Biochemist: A loop phenylalanine, ringed by nanobody side chains, marks this site on our target, the hydrogenase expression/synthesis protein HypA from Eubacteriales.

The target sequence is: MHEASIAAEILMIVFTNIKAYNLKRVTLVLIKVGTFNAIDKESLTFAFNALTKGTACEGATIDLVTIDGFELLVEKIEGE

The starting nanobody is: QWQLVESGGGLVQAGGSLRLSCTASGFSISTYVMGWYRQTAGNEREWVAAIDTDGHTGYADSVKGRFTISRDNAKNTVYLQMNSLKPEDTAVYYCAARPLRRQLISERSMYWGQGTPVTVSS

Predicted complex (target, then binder):
């Protein structure tokens, strides 16, 4: 539920970048996540994969870089 | 215009105590995760403590048991009570705020204060 909301917000950011940079496919989404946020990587990845089926993001790797703290942001989007 | 203003820093002897305050203006902290980071010369900022909107707290291992974070939403203020201070606690302490809302901003995830210096002498 919490992770599903985060995944939906990530996808909105990714689609904005797809349009802005005329990307055909997204291959990587890198997220910086503070440890205080208690985000379960497996749950977030699962929600993201479910939401991206049939889109330009289907099959994209979602990768989390963790640091101590409470930051939460999309750090990088890669595609072609 | 939003702002976070820290106060309460200063010079203190090892083993002493200090209480930092961070007052927000231009927004209500009630919907924000609030916390403290610190920075020593030549190093990256390191996390110290956080408190969420429900009052749940988290601490870096180096301060756990010695520091206590609290929030007073009515005063729009967050506190850091620092006890049993050590010379290695010497740093500039920064208040930080992150919206709890689901909206992510890729360039900015956090609001920051200006910092308040703390020096712990041996």
């Amino acid at each position: 539920m919490h992770e599903a909301s985060i995944a939906a917000e990530i996808l909105m950011i990714v689609f904005t970048n797809i349009k802005a940079y005329n990307l055909k496919r997204v291959t990587l989404v890198l997220i910086k996540v503070g440890t205080f946020n208690a985000i379960d990587k497996e749950s977030l990845t699962f929600a993201f994969n479910a939401l991206t089926k049939g889109t330009a993001c289907e099959g994209a790797t979602i990768d989390l870089v963790t640091i101590d703290g409470f930051e939460l942001l999309v750090e990088k989007i890669e595609g072609e | 215009q939003w702002q976070l203003v820290e106060s309460g820093g200063g010079l203190v002897q090892a083993g002493g105590s200090l209480r930092l305050s961070c007052t927000a203006s231009g927004f209500s902290i009630s919907t924000y995760v609030m916390g403290w980071y610190r920075q020593t010369a030549g190093n990256e900022r390191e996390w110290v403590a956080a408190i969420d909107t429900d009052g749940h707290t988290g601490y870096a291992d180096s301060v756990k048991g010695r520091f206590t974070i609290s929030r007073d939403n009515a005063k729009n203020t967050v506190y850091l009570q620092m006890n049993s201070l050590k010379p290695e606690d010497t740093a500039v302490y920064y208040c930080a705020a992150r919206p709890l809302r689901r909206q992510l901003i890729s360039e900015r995830s956090m609001y920051w204060g200006q910092g308040t210096p703390v020096t712990v002498s041996s």

How do they meet?

Structural biologist: Every structure and every shift in binding here comes from computation, not experiment. Numbering each chain sequentially, that phenylalanine is target F70. Binder V33, Y37, W47, A50, A96, R98 and M110 surround it, with Y37 and R98 hydrogen-bonding to its backbone. Target F36 lies against binder V33, W47, A50 and D52.

Biochemist: Each step modifies the template, our best binder so far. What about R102→I, in CDR3, where arginine only grazes target E9?

Structural biologist: Predicted affinity is higher, and this becomes the template. Isoleucine nestles against target E9 and I10 on a helix and L72, L73 and V74 on a strand, its backbone hydrogen-bonding to E9. Binder Q103 also gains a backbone bond with target V74. This largely hydrophobic groove probably suits a nonpolar side chain.

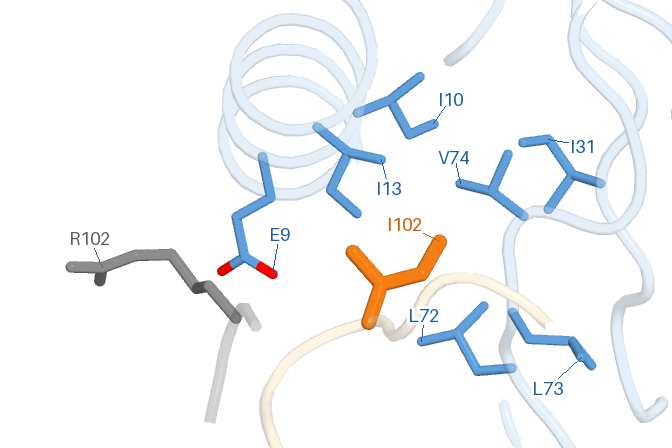
R102→I, with the old side chain gray, the new one orange and target residues including E9, I10 and V74 blue. In every panel, a dashed line is a polar contact in that particular model; some don't hold up in repeat predictions, and the text doesn't count them.

Biochemist: And A50→W + R98→M + I105→L? A50 touches both target phenylalanines, R98 bonds to target N37 and F70, and I105 lies along target L73 to E75.

Structural biologist: The combination underperforms badly in silico and is set aside. No reliable pose emerges, and the blame cannot be divided among the three.

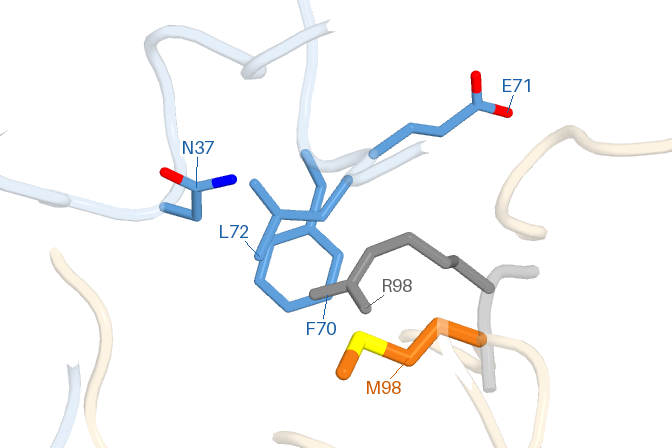
R98→M beside target N37, F70, E71 and L72.

Biochemist: What about I102→L, in that groove between helix and strand?

Structural biologist: It is predicted to be harmless but no improvement, so isoleucine stays. Leucine keeps the same contacts and adds target I13, suggesting that either hydrophobic shape fits.

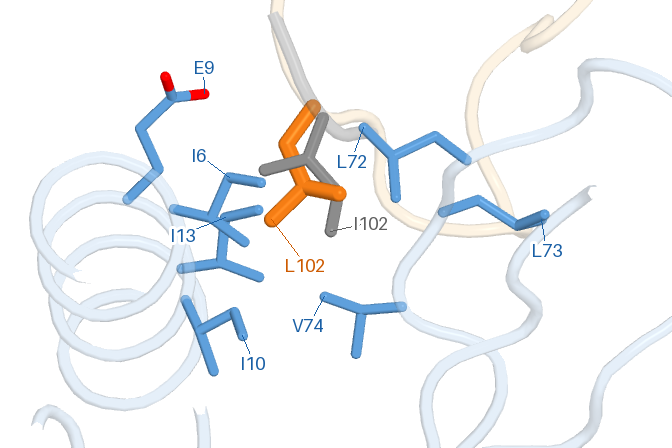
I102→L among target E9, I10, I13 and V74.

Biochemist: Besides its hydrogen bonds, R98 rests against target F70, E71 and L72. How does R98→D fare?

Structural biologist: It is expected to hurt. Aspartate touches only F70, and both hydrogen bonds disappear, as does binder Y37's bond to F70. Its short reach is a plausible cause, and a new salt bridge from binder R108 to target E71 apparently cannot compensate.

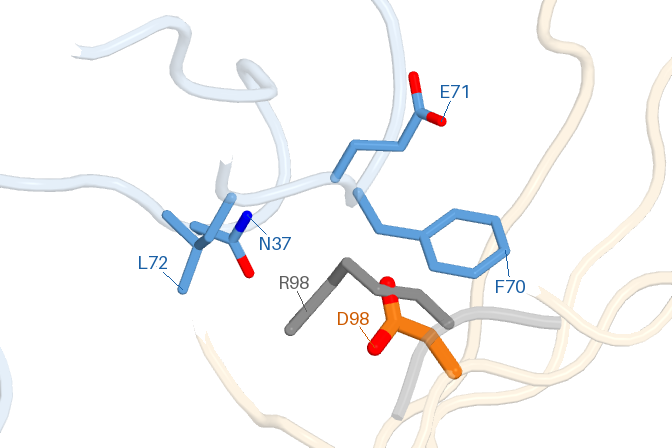
R98→D with target N37 and F70 to L72.

Biochemist: In CDR2, H56 just brushes target F36. What does H56→R do?

Structural biologist: It outperforms the template in silico and is carried forward. Arginine lies against F36 and hydrogen-bonds to its backbone, probably because it combines a long packing surface with a donor at the tip.

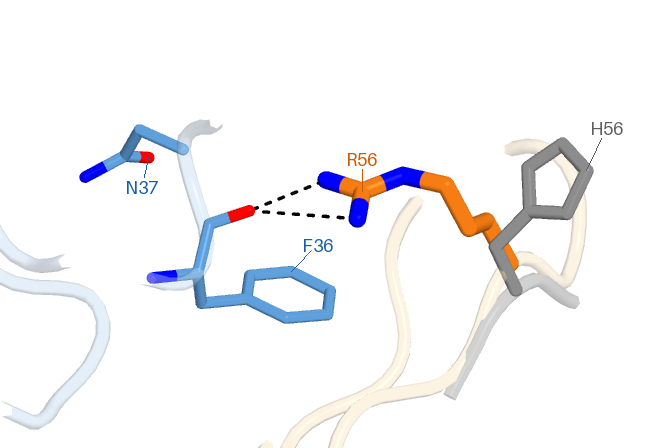
H56→R next to target F36 and N37.

Biochemist: And I105→R? The isoleucine contacts target L73 and E75 and pairs backbones with V74.

Structural biologist: That variant is far less likely to bind, by the model, and cannot be placed with confidence. A charge may be unwelcome on this stretch of strand, though no contacts are available to confirm that.

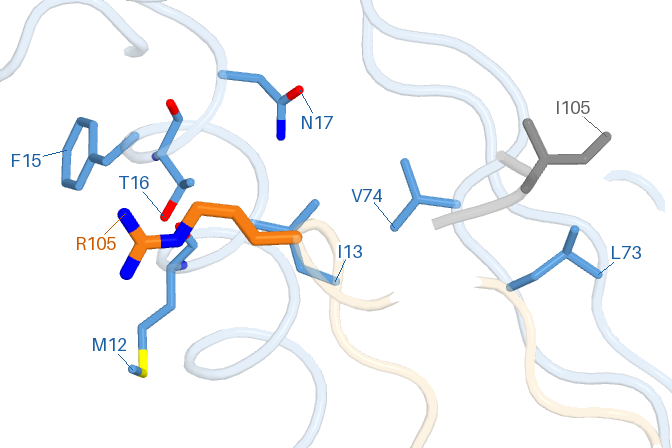
I105→R with target I13, N17, L73 and V74.

Biochemist: Consider L104→A + I105→L + M110→L. On the target, L104 touches I13 and V74, I105 lies along the strand, and M110 meets F70 and E71.

Structural biologist: Together they are predicted to be helpful, and all three enter the template. A104 keeps target I13, L105 reaches V74 and I77, and L110 retains methionine's partners. Binder I102 now reaches target I31, and binder S109 hydrogen-bonds to target E71. CDR3 may settle more snugly, but no single substitution can take the credit.

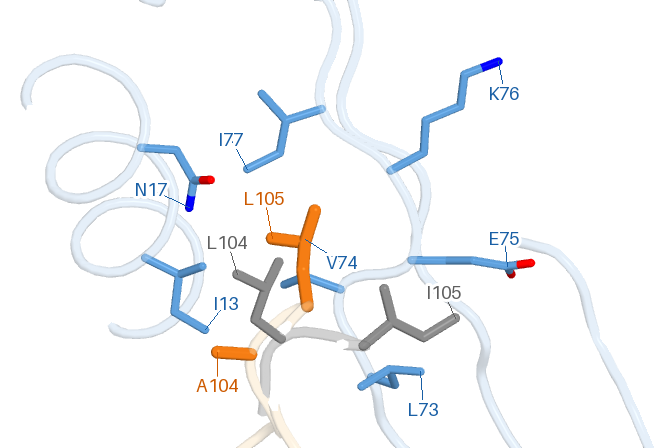
L104→A and I105→L near target I13, V74 and I77.

Biochemist: What about A50→L alone, where alanine sits against target F36 and F70?

Structural biologist: Predicted affinity is much lower, with no dependable pose. The two rings probably leave room for only a small side chain.

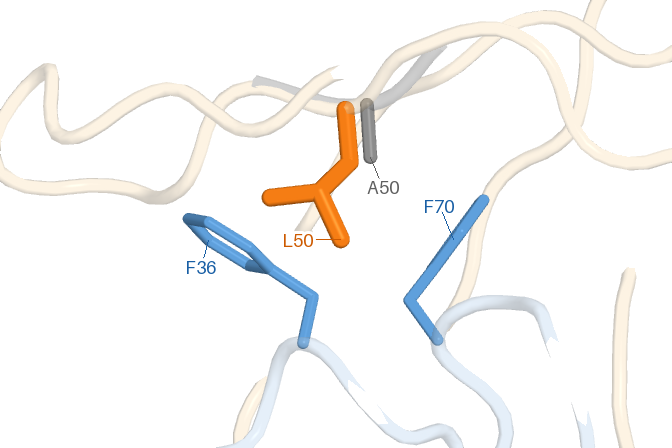
A50→L beside target F36 and F70.

Biochemist: L110 contacts target F70 and E71. How about L110→K?

Structural biologist: Expected binding is essentially unchanged, and the template keeps leucine. Lysine finds no lasting partner, while binder R108 gains a salt bridge to target E75. Either the packing at 110 matters little or the rearrangement offsets its loss.

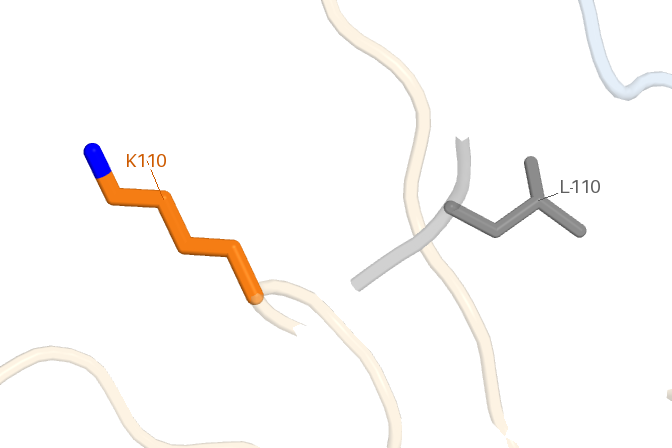
L110→K, with no target residue near enough to draw.

Biochemist: And S109→H, replacing the serine that hydrogen-bonds to target E71?

Structural biologist: This step underperforms in silico. Histidine touches target E71 and L73 but makes no hydrogen bond, so the small hydroxyl seems more useful than extra bulk.

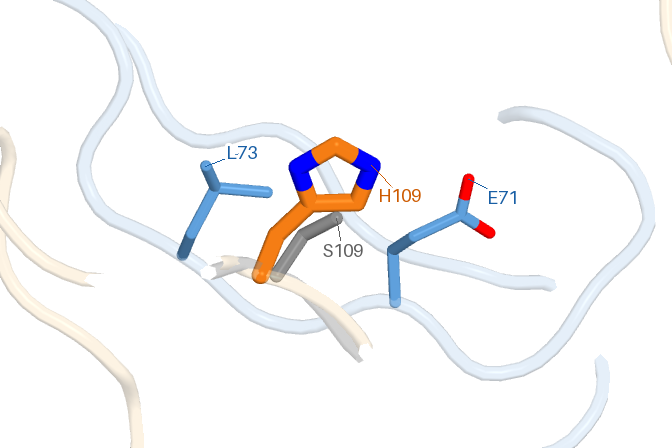
S109→H with target E71 and L73.

Biochemist: Take A96→W + R101→K + I102→M. A96 abuts target F70, R101 skims target E9, and I102 fills the groove.

Structural biologist: The set is predicted to be very harmful and yields no convincing complex. Tryptophan crowding F70 is a reasonable suspicion, but nothing isolates it.

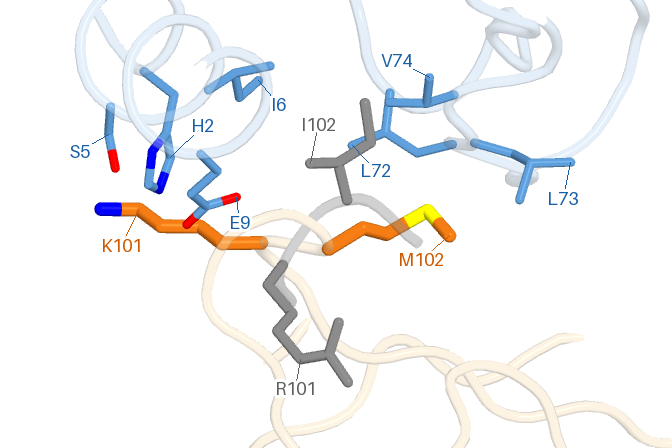
R101→K and I102→M near target I6, E9 and L72.

Biochemist: G58, in CDR2, hardly reaches target F36. What happens with G58→L?

Structural biologist: By the model, binding becomes far less likely, and the pose is uncertain. So faint a contact doesn't explain that; glycine may provide clearance or a backbone shape that leucine cannot.

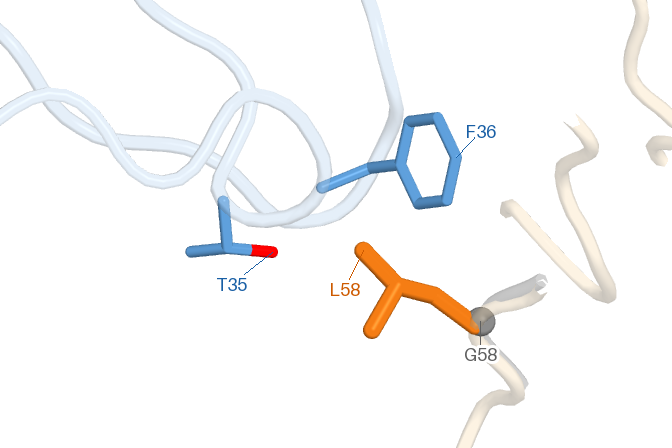
G58→L beside target T35 and F36.

Biochemist: What about R98→M by itself, replacing the arginine bonded to target N37 and F70?

Structural biologist: It is expected to hurt severely. Methionine retains only packing against F70, and binder I102 shifts in its groove. Length without the polar tip appears insufficient, though the contacts don't explain why it fares worse than aspartate.

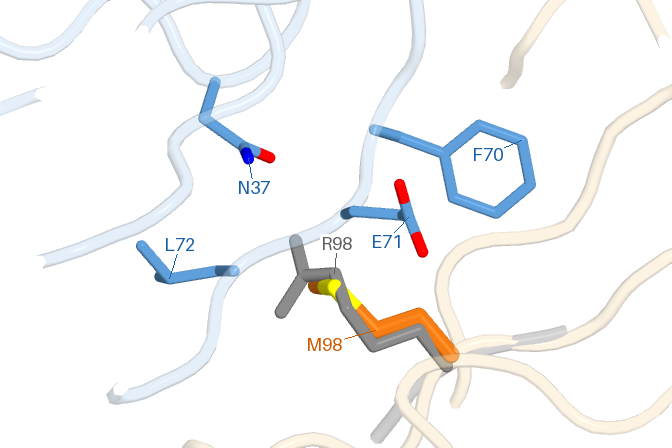
R98→M among target N37, F70, E71 and L72.

Biochemist: And R98→Q, facing those same partners?

Structural biologist: Predicted affinity is lower. Glutamine preserves both hydrogen bonds yet loses contact with target E71 and L72. Arginine's advantage is probably that it bonds and packs broadly at once.

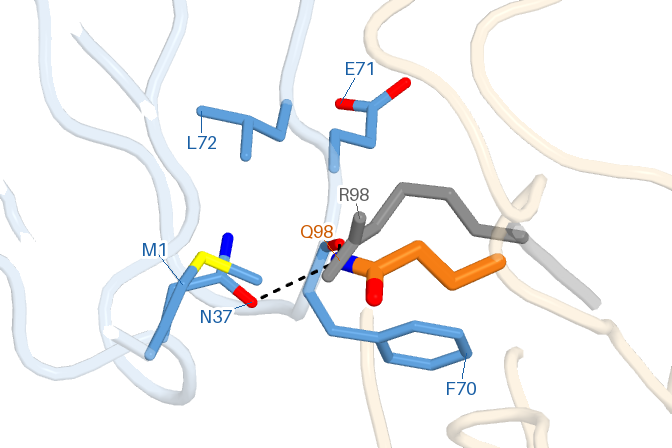
R98→Q with target M1, N37 and F70 to L72.

Biochemist: How does R98→Y do in that spot between target N37 and F70?

Structural biologist: It underperforms heavily in silico, with no trustworthy placement. A rigid ring presumably cannot follow arginine's path.

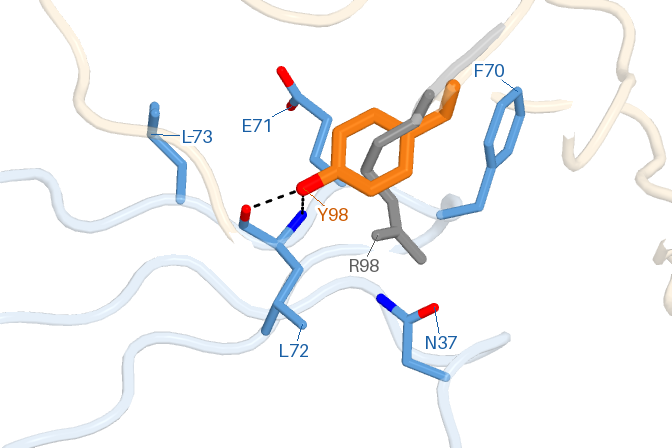
R98→Y near target N37 and F70 to L73.

Biochemist: Consider T57→I + I102→R + Q103→E. T57 grazes target F36, I102 occupies the groove, and Q103 pairs backbones with target L72 and V74 while touching L73.

Structural biologist: Predicted affinity falls sharply. I57 remains peripheral. R102 touches target I13 and bonds to the L72 backbone but loses isoleucine's packing, and E103 abandons the strand pairing. The CDR3 disruption is the likely cause, though the substitutions aren't separated.

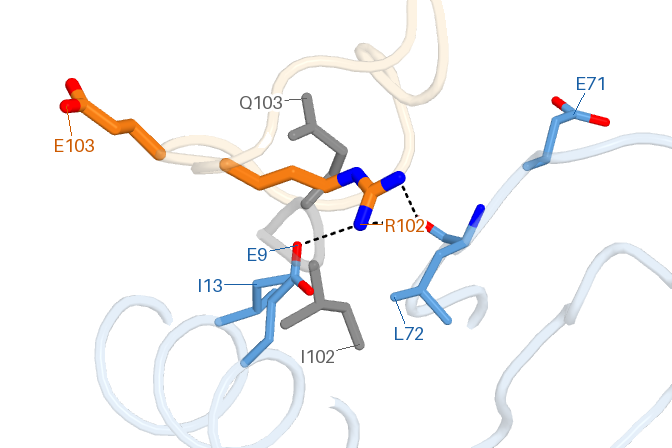
I102→R and Q103→E with target E9, I13, E71 and L72.

Biochemist: And A50→M + R101→Y + S109→N? Their present target partners are the two phenylalanines, E9 faintly, and E71, respectively.

Structural biologist: This variant is much less likely to bind, by the model, and has no credible pose. Crowding at 50 would echo A50→L, but the other two may contribute.

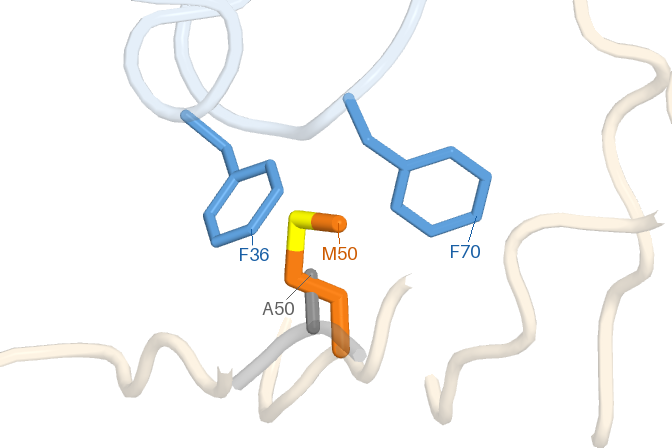
A50→M next to target F36 and F70.

Biochemist: What about Q103→W, at the residue paired with target L72 and V74?

Structural biologist: It is predicted to be strongly harmful. Tryptophan only skims the target, the backbone bonds vanish, and binder I102 loses target I10 and I31. A bulky side chain can apparently prevent even main-chain pairing.

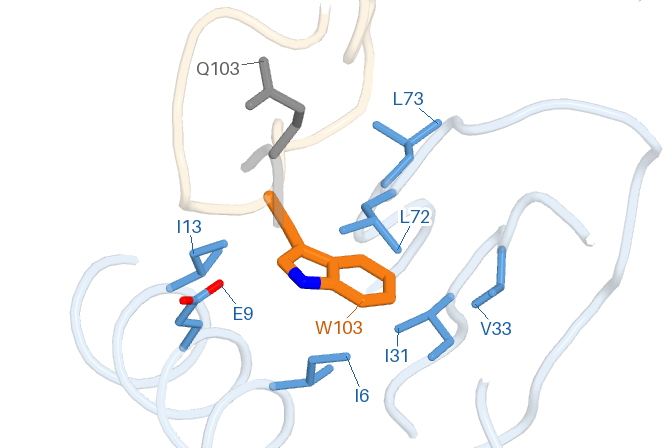
Q103→W among target I13, I31, L72 and L73.

Biochemist: R56 holds target F36 through packing and a hydrogen bond. What does R56→S do?

Structural biologist: It is expected to hurt, so arginine stays. Serine scarcely reaches F36 and makes no bond, much like the original histidine, which supports the case for reach.

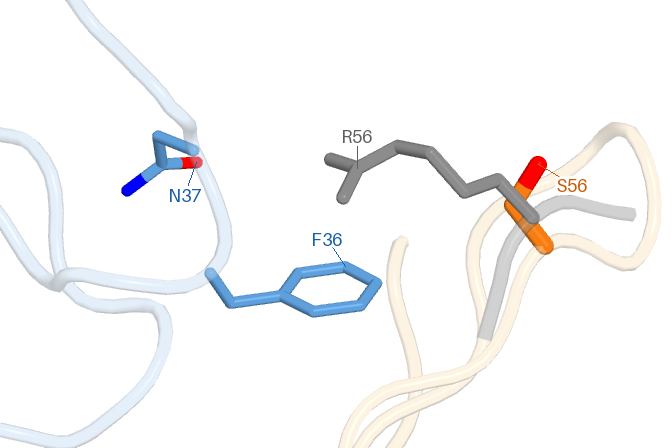
R56→S beside target F36 and N37.

Biochemist: Which design comes out best overall?

Structural biologist: The template carrying H56→R + R102→I + L104→A + I105→L + M110→L. It far outperforms the start in silico, although its predicted interface is only moderately confident.

Its sequence is: QWQLVESGGGLVQAGGSLRLSCTASGFSISTYVMGWYRQTAGNEREWVAAIDTDGRTGYADSVKGRFTISRDNAKNTVYLQMNSLKPEDTAVYYCAARPLRIQALSERSLYWGQGTPVTVSS

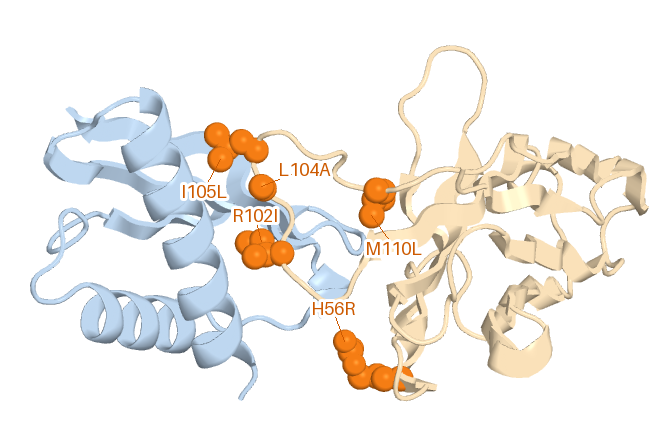
The whole final complex, with the target pale blue, the binder pale orange and side chains that differ from the start as orange spheres.

Biochemist: So what does this target want from a binder?

Structural biologist: The predictions favor a close enclosure of target F36 and F70. On the binder, that means V33, aromatic Y37 and W47, and small residues at 50, 58 and perhaps 96. Arginine suits 56, where it reaches the target's F36 backbone, and 98, where it combines hydrogen bonds with packing.

They also favor isoleucine or leucine at binder 102, in the groove between helix and strand, with Q103 pairing along that strand and S109 bonding to target E71. Binder A104, L105 and L110 are supported only as a group, and 110 tolerates lysine. The things to avoid are bulk at 50, 58 or 103, arginine at 102 or 105, histidine at 109, and giving up the arginines at 56 and 98.